The binding site on this target, a TLDc domain-containing protein from the fungus Rhizophagus, is mostly greasy and aromatic, but charged side chains are scattered through it. A binder has to cover the oily surface closely, without crowding it, and still give the charges suitable partners. The binder here is a minibinder of 64 residues, built from helices. All the structures, and the direction of every change in binding, come from computation; no measurement has confirmed them.

Target sequence: MFADCIDKSLKMIPYKFNLIFRASRDGNTAETFYNKCNNKGATIIVVKIKGTNQLVGGYNPLDWDGGPIFKNTRNSFIFIFNDYRNINTGKIGRVTDASHAVGCNPYWGPIFGNGNDIARHPDYGWRSKPKSFPNLNIPKSFEIDDYEAFQVVKNRF

Starting binder sequence: MTEDEALEIASWAMIAASPLGRKAIAGEATDEEIESLIEILAKNRGISKEEAKKELEEFLKYYR

Computed backbone of the complex, before any changes:
């Protein structure tokens, strides 16, 4: 960050994350996700994997819209914390297949990648197969405790 | 998006998305937990721990 070179007593806060959806609060359906998250700009999706300390998710710089559609961006990434109590366990993977970075589907919910790299299958639950993003060793199939969406707002000036 | 911008977003997204980062945003993190966040931010952003400390403090002030 360049801010330290300007004035050590005045630091710009880079980002604010506003909670706009939580499945346990709002309902764990694709319809509810899109009702809360459509047209909110950039968001980050956070998923807590049941029975582990793992936290997985993805960044979508574009609007959600319910789909069905894949959206093109080079600015999406996915992530995992292998142990959310130790932030040092985090890994990030930037999208490598930009034309399939982010998907919307009215029966699935949010989709990252064409593998699908992180998605909730309507019949089989949450799954991960690397294709459009680097392999971060996300569990191939998992149940969740909860998932959330945060609106991402850049706070520079 | 530049690589620096993606790394910056990813670094702050990881902080905010983590249970530890949320605890810090809520004002509930211990000094040891704050130090852990500083170390992660420094590593993820490629900056000194002193710089990361100042950035985290500014980040947290925004939420209060």
């Amino acid at each position: 960050m360049f801010a330290d070179c300007i004035d050590k007593s005045l630091k710009m806060i880079p980002y604010k994350f506003n909670l706009i959806f939580r499945a346990s609060r709002d309902g764990n359906t694709a319809e509810t996700f899109y009702n809360k998250c459509n047209n909110k700009g950039a968001t980050i999706i956070v998923v807590k994997i049941k029975g582990t300390n793992q936290l997985v998710g993805g960044y979508n710089p574009l609007d959600w819209d319910g789909g069905p559609i894949f959206k093109n961006t080079r600015n999406s990434f996915i992530f995992i914390f292998n142990d959310y109590r130790n932030i040092n366990t985090g890994k990030i993977g930037r999208v490598t297949d930009a034309s399939h970075a982010v998907g919307c589907n009215p029966y699935w919910g949010p989709i990252f990648g064409n593998g699908n790299d992180i998605a909730r299958h309507p019949d089989y639950g949450w799954r991960s197969k690397p294709k459009s993003f680097p392999n971060l060793n996300i569990p191939k199939s998992f149940e969740i405790d909860d998932y959330e969406a945060f609106q991402v707002v850049k706070n520079r000036f | 998006m530049t690589e620096d911008e993606a790394l910056e977003i990813a670094s702050w997204a990881m902080i905010a998305a983590s249970p530890l980062g949320r605890k810090a945003i809520a004002g509930e993190a211990t000094d040891e937990e704050i130090e852990s966040l500083i170390e992660i931010l420094a590593k993820n952003r490629g900056i000194s721990k002193e710089e990361a400390k100042k950035e985290l403090e500014e980040f947290l002030k925004y939420y209060r």

On the target, strand residues Tyr15, Phe17, Ile44, Phe77, Phe79, Phe81 and Ile92 form much of the oily surface. Lys16, Arg94 and Glu148 add charge. The binder lays its first helix across this surface, with Ile9, Trp12, Ala13 and Met14 facing the target. Arg22, on its second helix, forms a salt bridge with the target's Glu148, and Phe59, Tyr62 and Tyr63, on its last helix, reach the strand around Lys16.

## Design 1: Glu8Asn + Ala13Leu

Both substitutions are on the binder's first helix. Together they are predicted to bind more weakly than the starting design, which remains the working design. Before the change, Glu8 rests against the target's Tyr15, and Ala13 fits against Phe17 and Ile44. The model gives no reliable placement for either new side chain. Leucine is much bulkier than alanine, so crowding at position 13 is a plausible cause, but the pair does not show which substitution matters more.

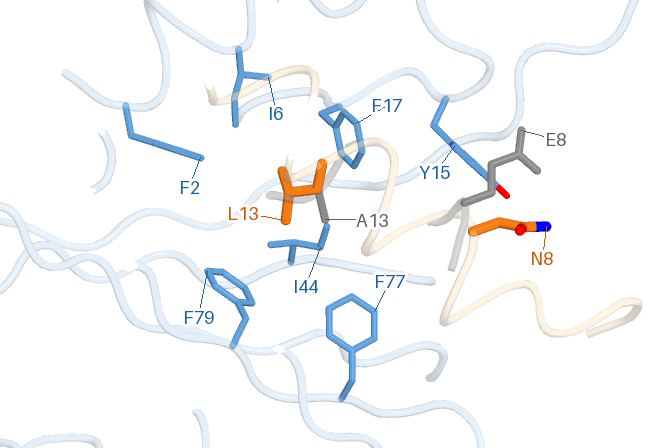
Glu8Asn and Ala13Leu near target residues Tyr15, Phe17 and Ile44, with the old side chains in gray, the new ones in orange and the target's residues in blue. Throughout, dashed lines are the polar contacts of just the one model drawn; the description keeps to bonds found in a majority of the models.

## Design 2: Arg22Leu

This single substitution on the second helix is predicted to destabilize the complex, so Arg22 stays. In the working design, Arg22 forms a salt bridge with the target's Glu148. Leucine has no charge and cannot replace that bond, which probably accounts for the loss. Where the leucine itself would sit is uncertain.

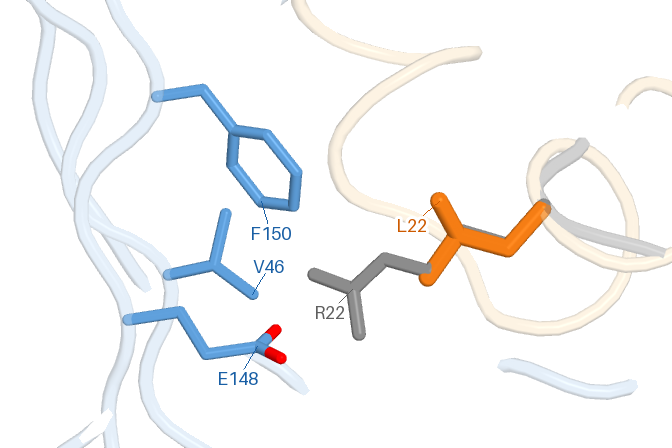
Arg22Leu near target residues Val46, Glu148 and Phe150.

## Design 3: Glu58Met + Tyr62Arg

These two substitutions on the last helix are computed to be favorable, and both are carried into the working design. Position 58 is at the edge, making only marginal contact with the target before and after. At position 62, tyrosine lies against the target's Lys16 and Asn155. Arginine keeps both contacts, and its backbone gains a hydrogen bond to Lys16. That added bond may help, although arginine and Lys16 carry the same charge, and the separate effects remain unknown.

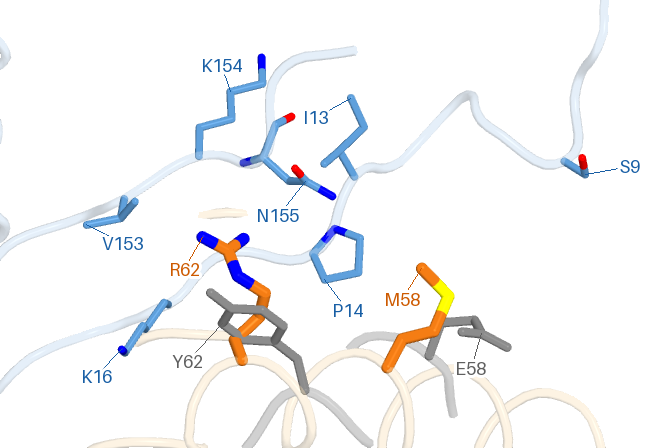
Glu58Met and Tyr62Arg near target residues Pro14, Lys16 and Asn155.

## Design 4: Ala10Leu + Met58Glu + Arg62Leu

This trio is predicted to bind much more tightly, and it becomes the working design. Position 58 returns to its original glutamate, still at the margin. Ala10, on the first helix, touches the target's Phe79 and Phe81; Leu10 touches those two plus Phe77 and Ile92. Leu62 keeps the contacts of Arg62 with Lys16 and Asn155, including the backbone hydrogen bond, while the binder's Tyr63 loses its packing against Phe17. The larger oily side chain at position 10 probably suits this aromatic patch, but the three substitutions were made together, so the gain cannot be assigned to one of them.

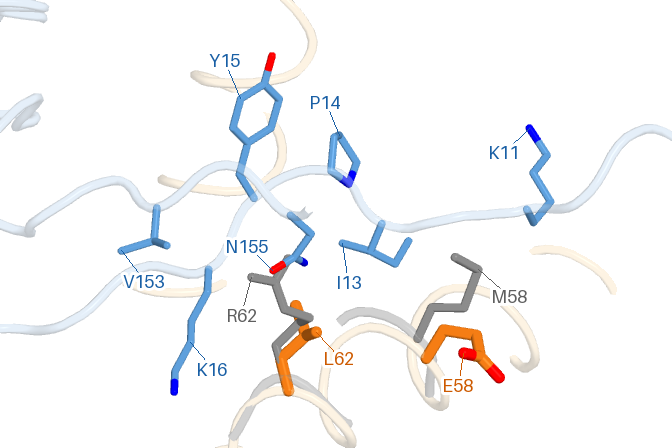
Met58Glu and Arg62Leu near target residues Ile13, Lys16 and Asn155.

## Design 5: Trp12Val + Ala13Leu

This pair is predicted to bind much more weakly, and the working design is unchanged. Trp12 covers the target's Ile13 and Phe17, while Ala13 sits against Phe17 and Ile44. Neither replacement has a dependable modelled position. Valine is far smaller than tryptophan and has no aromatic ring, so lost coverage of Phe17 is a likely factor. Ala13Leu appears again in a weaker design, but again with a partner.

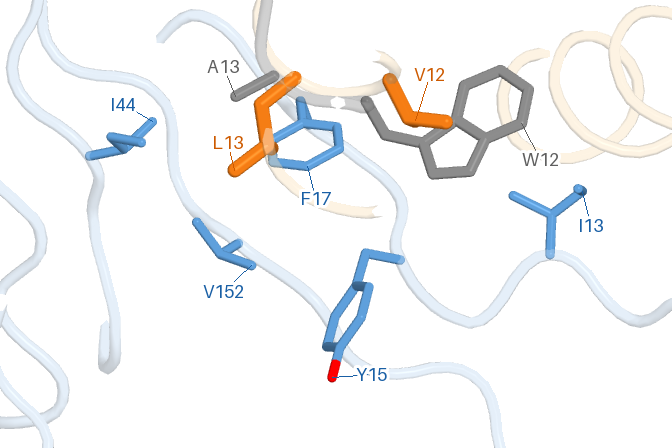
Trp12Val and Ala13Leu near target residues Ile13, Phe17 and Ile44.

## Design 6: Ala16Leu

Made alone, this substitution is computed to be strongly unfavorable, and Ala16 is kept. The alanine packs against the target's Phe17. Leucine is also oily, so polarity is not the issue; its extra bulk probably does not fit in the space beside the helix. The model does not place it with confidence.

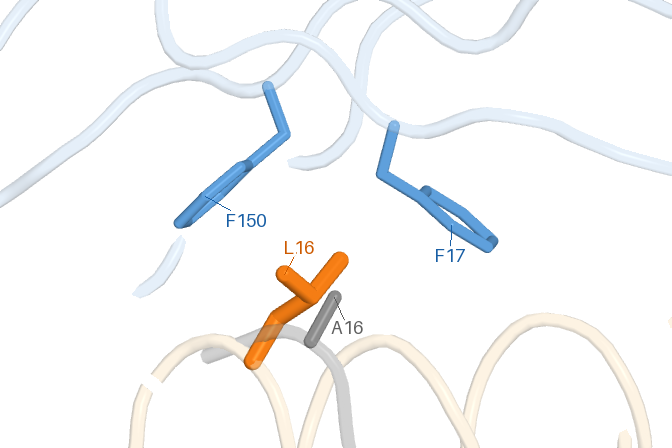
Ala16Leu near target residues Phe17 and Phe150.

## Design 7: Asn44Ser + Tyr63Asp

The two together are predicted to be very harmful, and neither is kept. Asn44, on the third helix, rests against the target's Ile87. Tyr63, on the last helix, lies along Lys16, and its side chain hydrogen-bonds to the backbone of Phe17. Aspartate is shorter and has no ring, so it probably cannot do both jobs, even though its charge is opposite to that of Lys16. The new contacts are unresolved, and the share due to Asn44Ser is unknown.

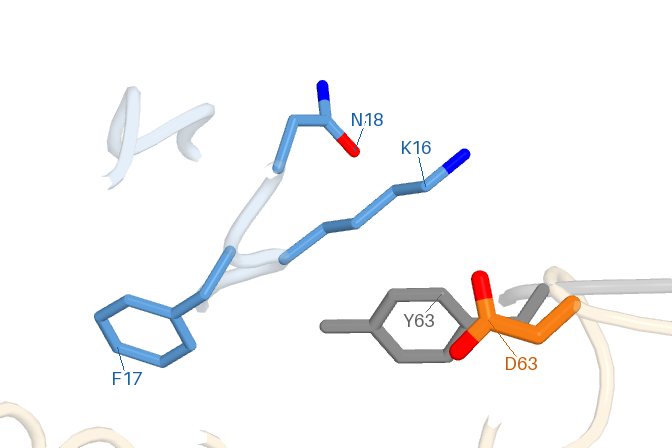
Tyr63Asp near target residues Lys16 and Phe17.

## Design 8: Thr2Asp + Ser11Trp + Phe59Val

This triple substitution is predicted to destabilize the complex severely, so the working design stands. Thr2 and Ser11 have only marginal contact with the target, near Arg94 and Ile87 respectively. Phe59 does more, packing against Ile13 and Phe17. Valine offers less surface and no ring, which may explain part of the loss. None of the new side chains is placed reliably, and the bulky tryptophan at position 11 could also contribute.

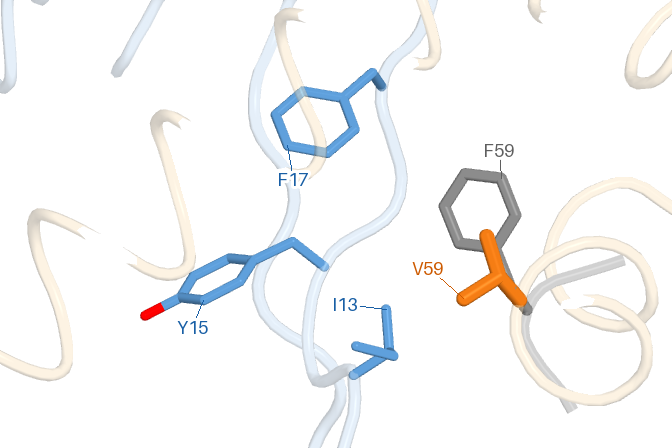
Phe59Val near target residues Ile13, Tyr15 and Phe17.

## Design 9: Ile9Thr + Leu10Glu

This pair is predicted to bind much more weakly, and both original residues stay. Thr9 gains a hydrogen bond to the target's Tyr15 and keeps Tyr59, but loses Phe77. Glu10 gains a salt bridge with Arg94, yet gives up Phe79 and Phe81. The binder also shifts, and Met1 loses its backbone hydrogen bonds to Asn75 and Arg94. The new polar bonds probably do not repay the cost of putting polar groups on an oily surface.

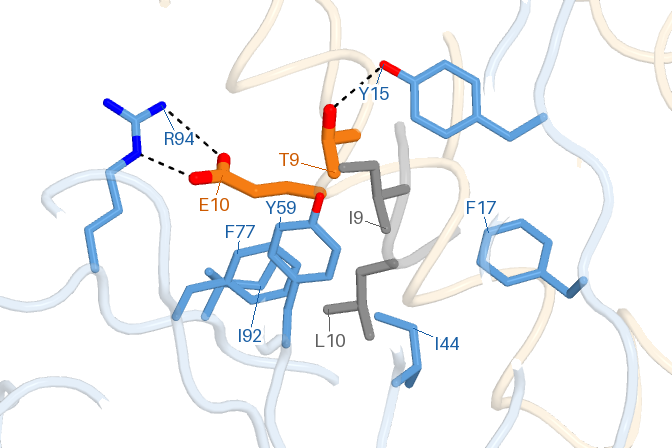
Ile9Thr and Leu10Glu near target residues Tyr15, Tyr59, Phe77 and Arg94.

## Design 10: Met14Glu + Asn44Leu

Together these are computed to be highly unfavorable, and the working design does not change. Met14 packs against the target's Leu55 and Phe81; Glu14 keeps only Phe81. Position 44 touches Ile87 with either residue. A charged group among oily neighbors is a reasonable explanation for the loss, but Asn44Leu may contribute too.

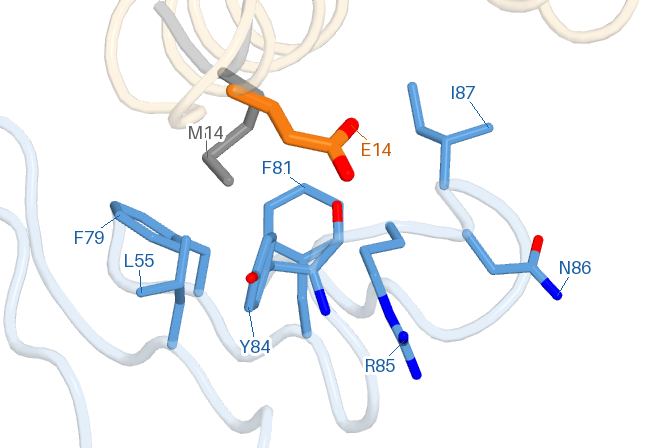
Met14Glu near target residues Leu55, Phe81 and Ile87.

## Design 11: Glu8Ile

This lone substitution is predicted to be very harmful, and Glu8 remains. Glutamate rests against the target's Pro14. Isoleucine instead meets Met12 and Tyr15, and the binder's Phe59 gains contact with Pro14. On contacts alone the change looks reasonable, so they do not explain the result.

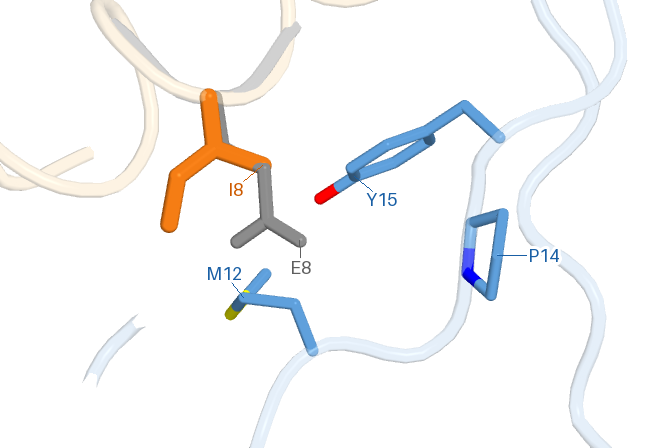
Glu8Ile near target residues Met12, Pro14 and Tyr15.

## Design 12: Ala13Pro + Ala17Glu

The pair is predicted to bind much more weakly and is not adopted. Ala13 sits against the target's Phe17 and Ile44, and Ala17 against Phe150. Proline disfavors the middle of a helix, so Ala13Pro may well disturb the binder's main contact surface. Glu17 also brings charge to an oily contact, and the two effects cannot be separated. Neither new side chain has a trustworthy position.

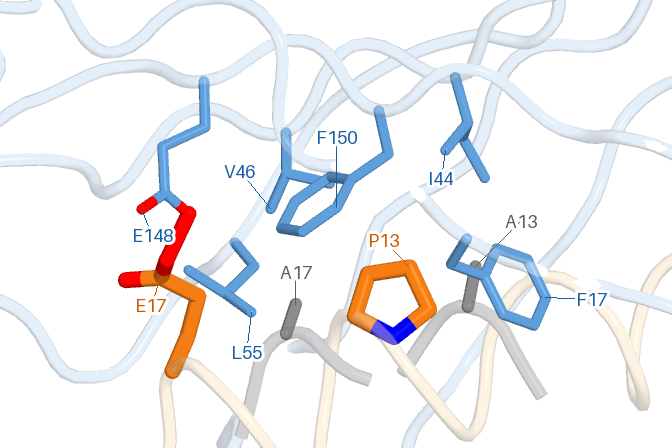
Ala13Pro and Ala17Glu near target residues Phe17, Ile44 and Phe150.

## Design 13: Leu10Gly + Glu55Trp

These substitutions are predicted to destabilize the complex strongly, and both are dropped. Leu10 covers the target's Phe77, Phe79, Phe81 and Ile92, whereas Gly10 only grazes Phe77 and Ile92. On the last helix, Glu55 gives up a salt bridge with Lys11 and its contact with Ile13, and Trp55 meets Met12 instead. The binder shifts as well. Glycine has no side chain with which to cover the oily patch, a probable part of the cost alongside the lost salt bridge.

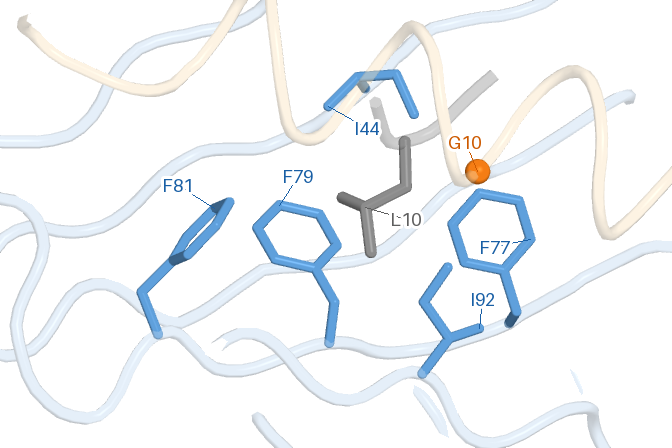
Leu10Gly near target residues Phe77, Phe79, Phe81 and Ile92.

## Design 14: Ala17Val

This single substitution is predicted to bind more tightly, and Val17 joins the working design. Alanine and valine both pack against the target's Phe150. Elsewhere, the binder's Ala6 gains contact with Arg94, and Met14 with Tyr84. Valine's modest extra oily surface probably suits this spot.

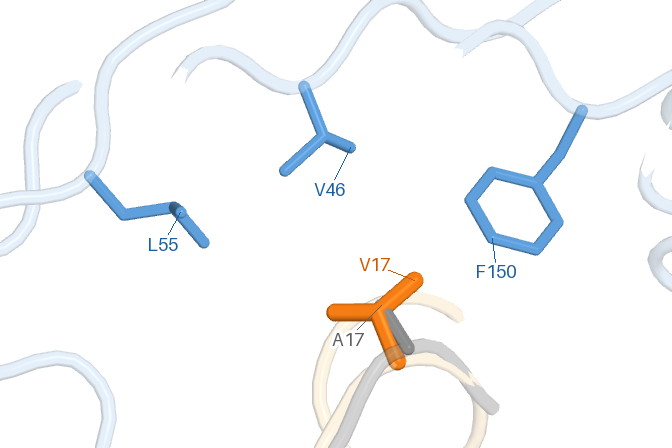
Ala17Val near target residues Val46, Leu55 and Phe150.

## Design 15: Ile9Val + Leu10Glu + Met14Phe

This trio is computed to be strongly unfavorable, and the working design keeps all three original residues. Val9 retains Tyr15, Tyr59 and Phe77 and adds Val152. Glu10 again pairs with the target's Arg94 but loses Phe79 and Phe81. Phe14 trades Leu55 and Tyr84 for a group that includes Ile87 and Ile92, and the binder shifts. The charge at position 10 is a likely contributor, as it also appears in the weaker Ile9Thr + Leu10Glu design, but neither design isolates it.

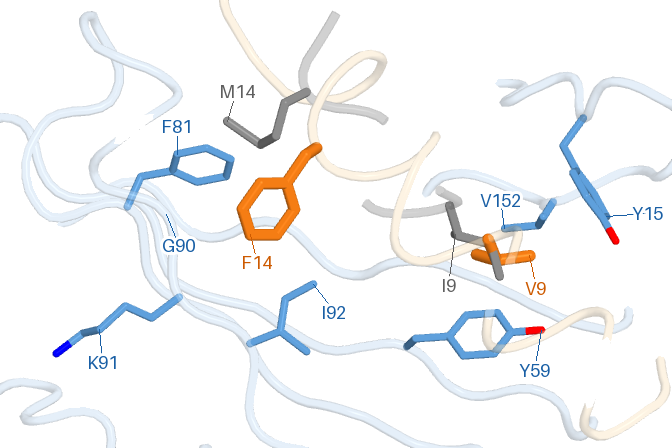
Ile9Val and Met14Phe near target residues Tyr15, Tyr59, Phe81 and Ile92.

## Design 16: Ile9Ala + Ala13Gly

The two together are predicted to be very harmful, and neither is carried forward. Ile9 packs against the target's Tyr15, Tyr59 and Phe77; Ala9 keeps Tyr15 but exchanges the other two for Phe17 and Val152. Gly13 loses Phe17 and Ile44 and only grazes Phe2 and Ile6. The binder settles in a different pose. Both substitutions remove oily surface, which probably loosens the fit.

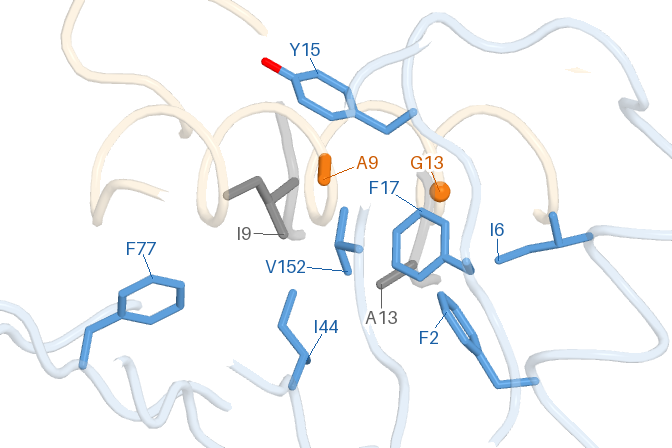
Ile9Ala and Ala13Gly near target residues Tyr15, Phe17, Ile44 and Phe77.

## The best design and what this target wants

The best design overall is the working design that gained Ala17Val. It differs from the start by Ala10Leu, Ala17Val and Tyr62Leu, and is predicted to bind much more tightly.

Final binder sequence: MTEDEALEILSWAMIAVSPLGRKAIAGEATDEEIESLIEILAKNRGISKEEAKKELEEFLKLYR

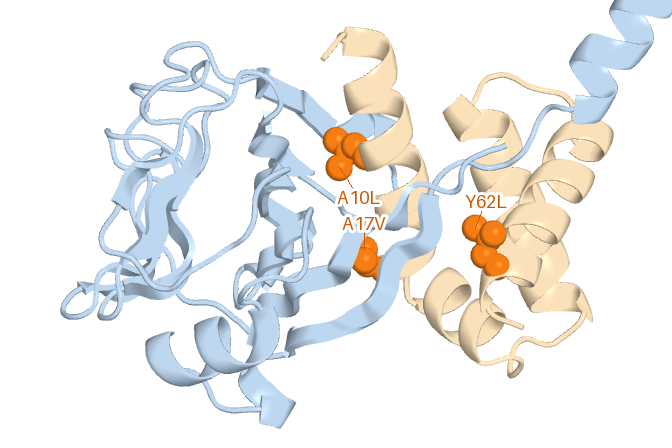
The whole final complex, with the target in pale blue, the binder in pale orange and the side chains that differ from the start as orange spheres.

The predictions favor a first helix that is oily and carefully sized. Position 10 favors leucine, which spans the target's Phe77, Phe79, Phe81 and Ile92; glutamate and glycine appear only in weaker designs, always with partners. Isoleucine at 9, tryptophan at 12 and methionine at 14 also look well suited, though their replacements were never tested alone.

Size matters along the same helix. Position 16 favors alanine over leucine, a result from a single substitution. Position 13 also seems to favor alanine, since leucine, proline and glycine all appear in weaker designs, though never alone. Position 17 has room for valine.

Charge is useful in particular places. Arg22 should stay to pair with the target's Glu148, and Glu8 is favored over isoleucine, for reasons the contacts leave open. On the last helix, the aromatic residues Phe59 and Tyr63 are worth keeping, and leucine serves well at 62, although its own contribution is not isolated.

What to avoid, on these predictions, is charge against the aromatic patch, extra bulk where the helix sits close, and the assumption that a new contact or salt bridge will pay for the oily packing it replaces.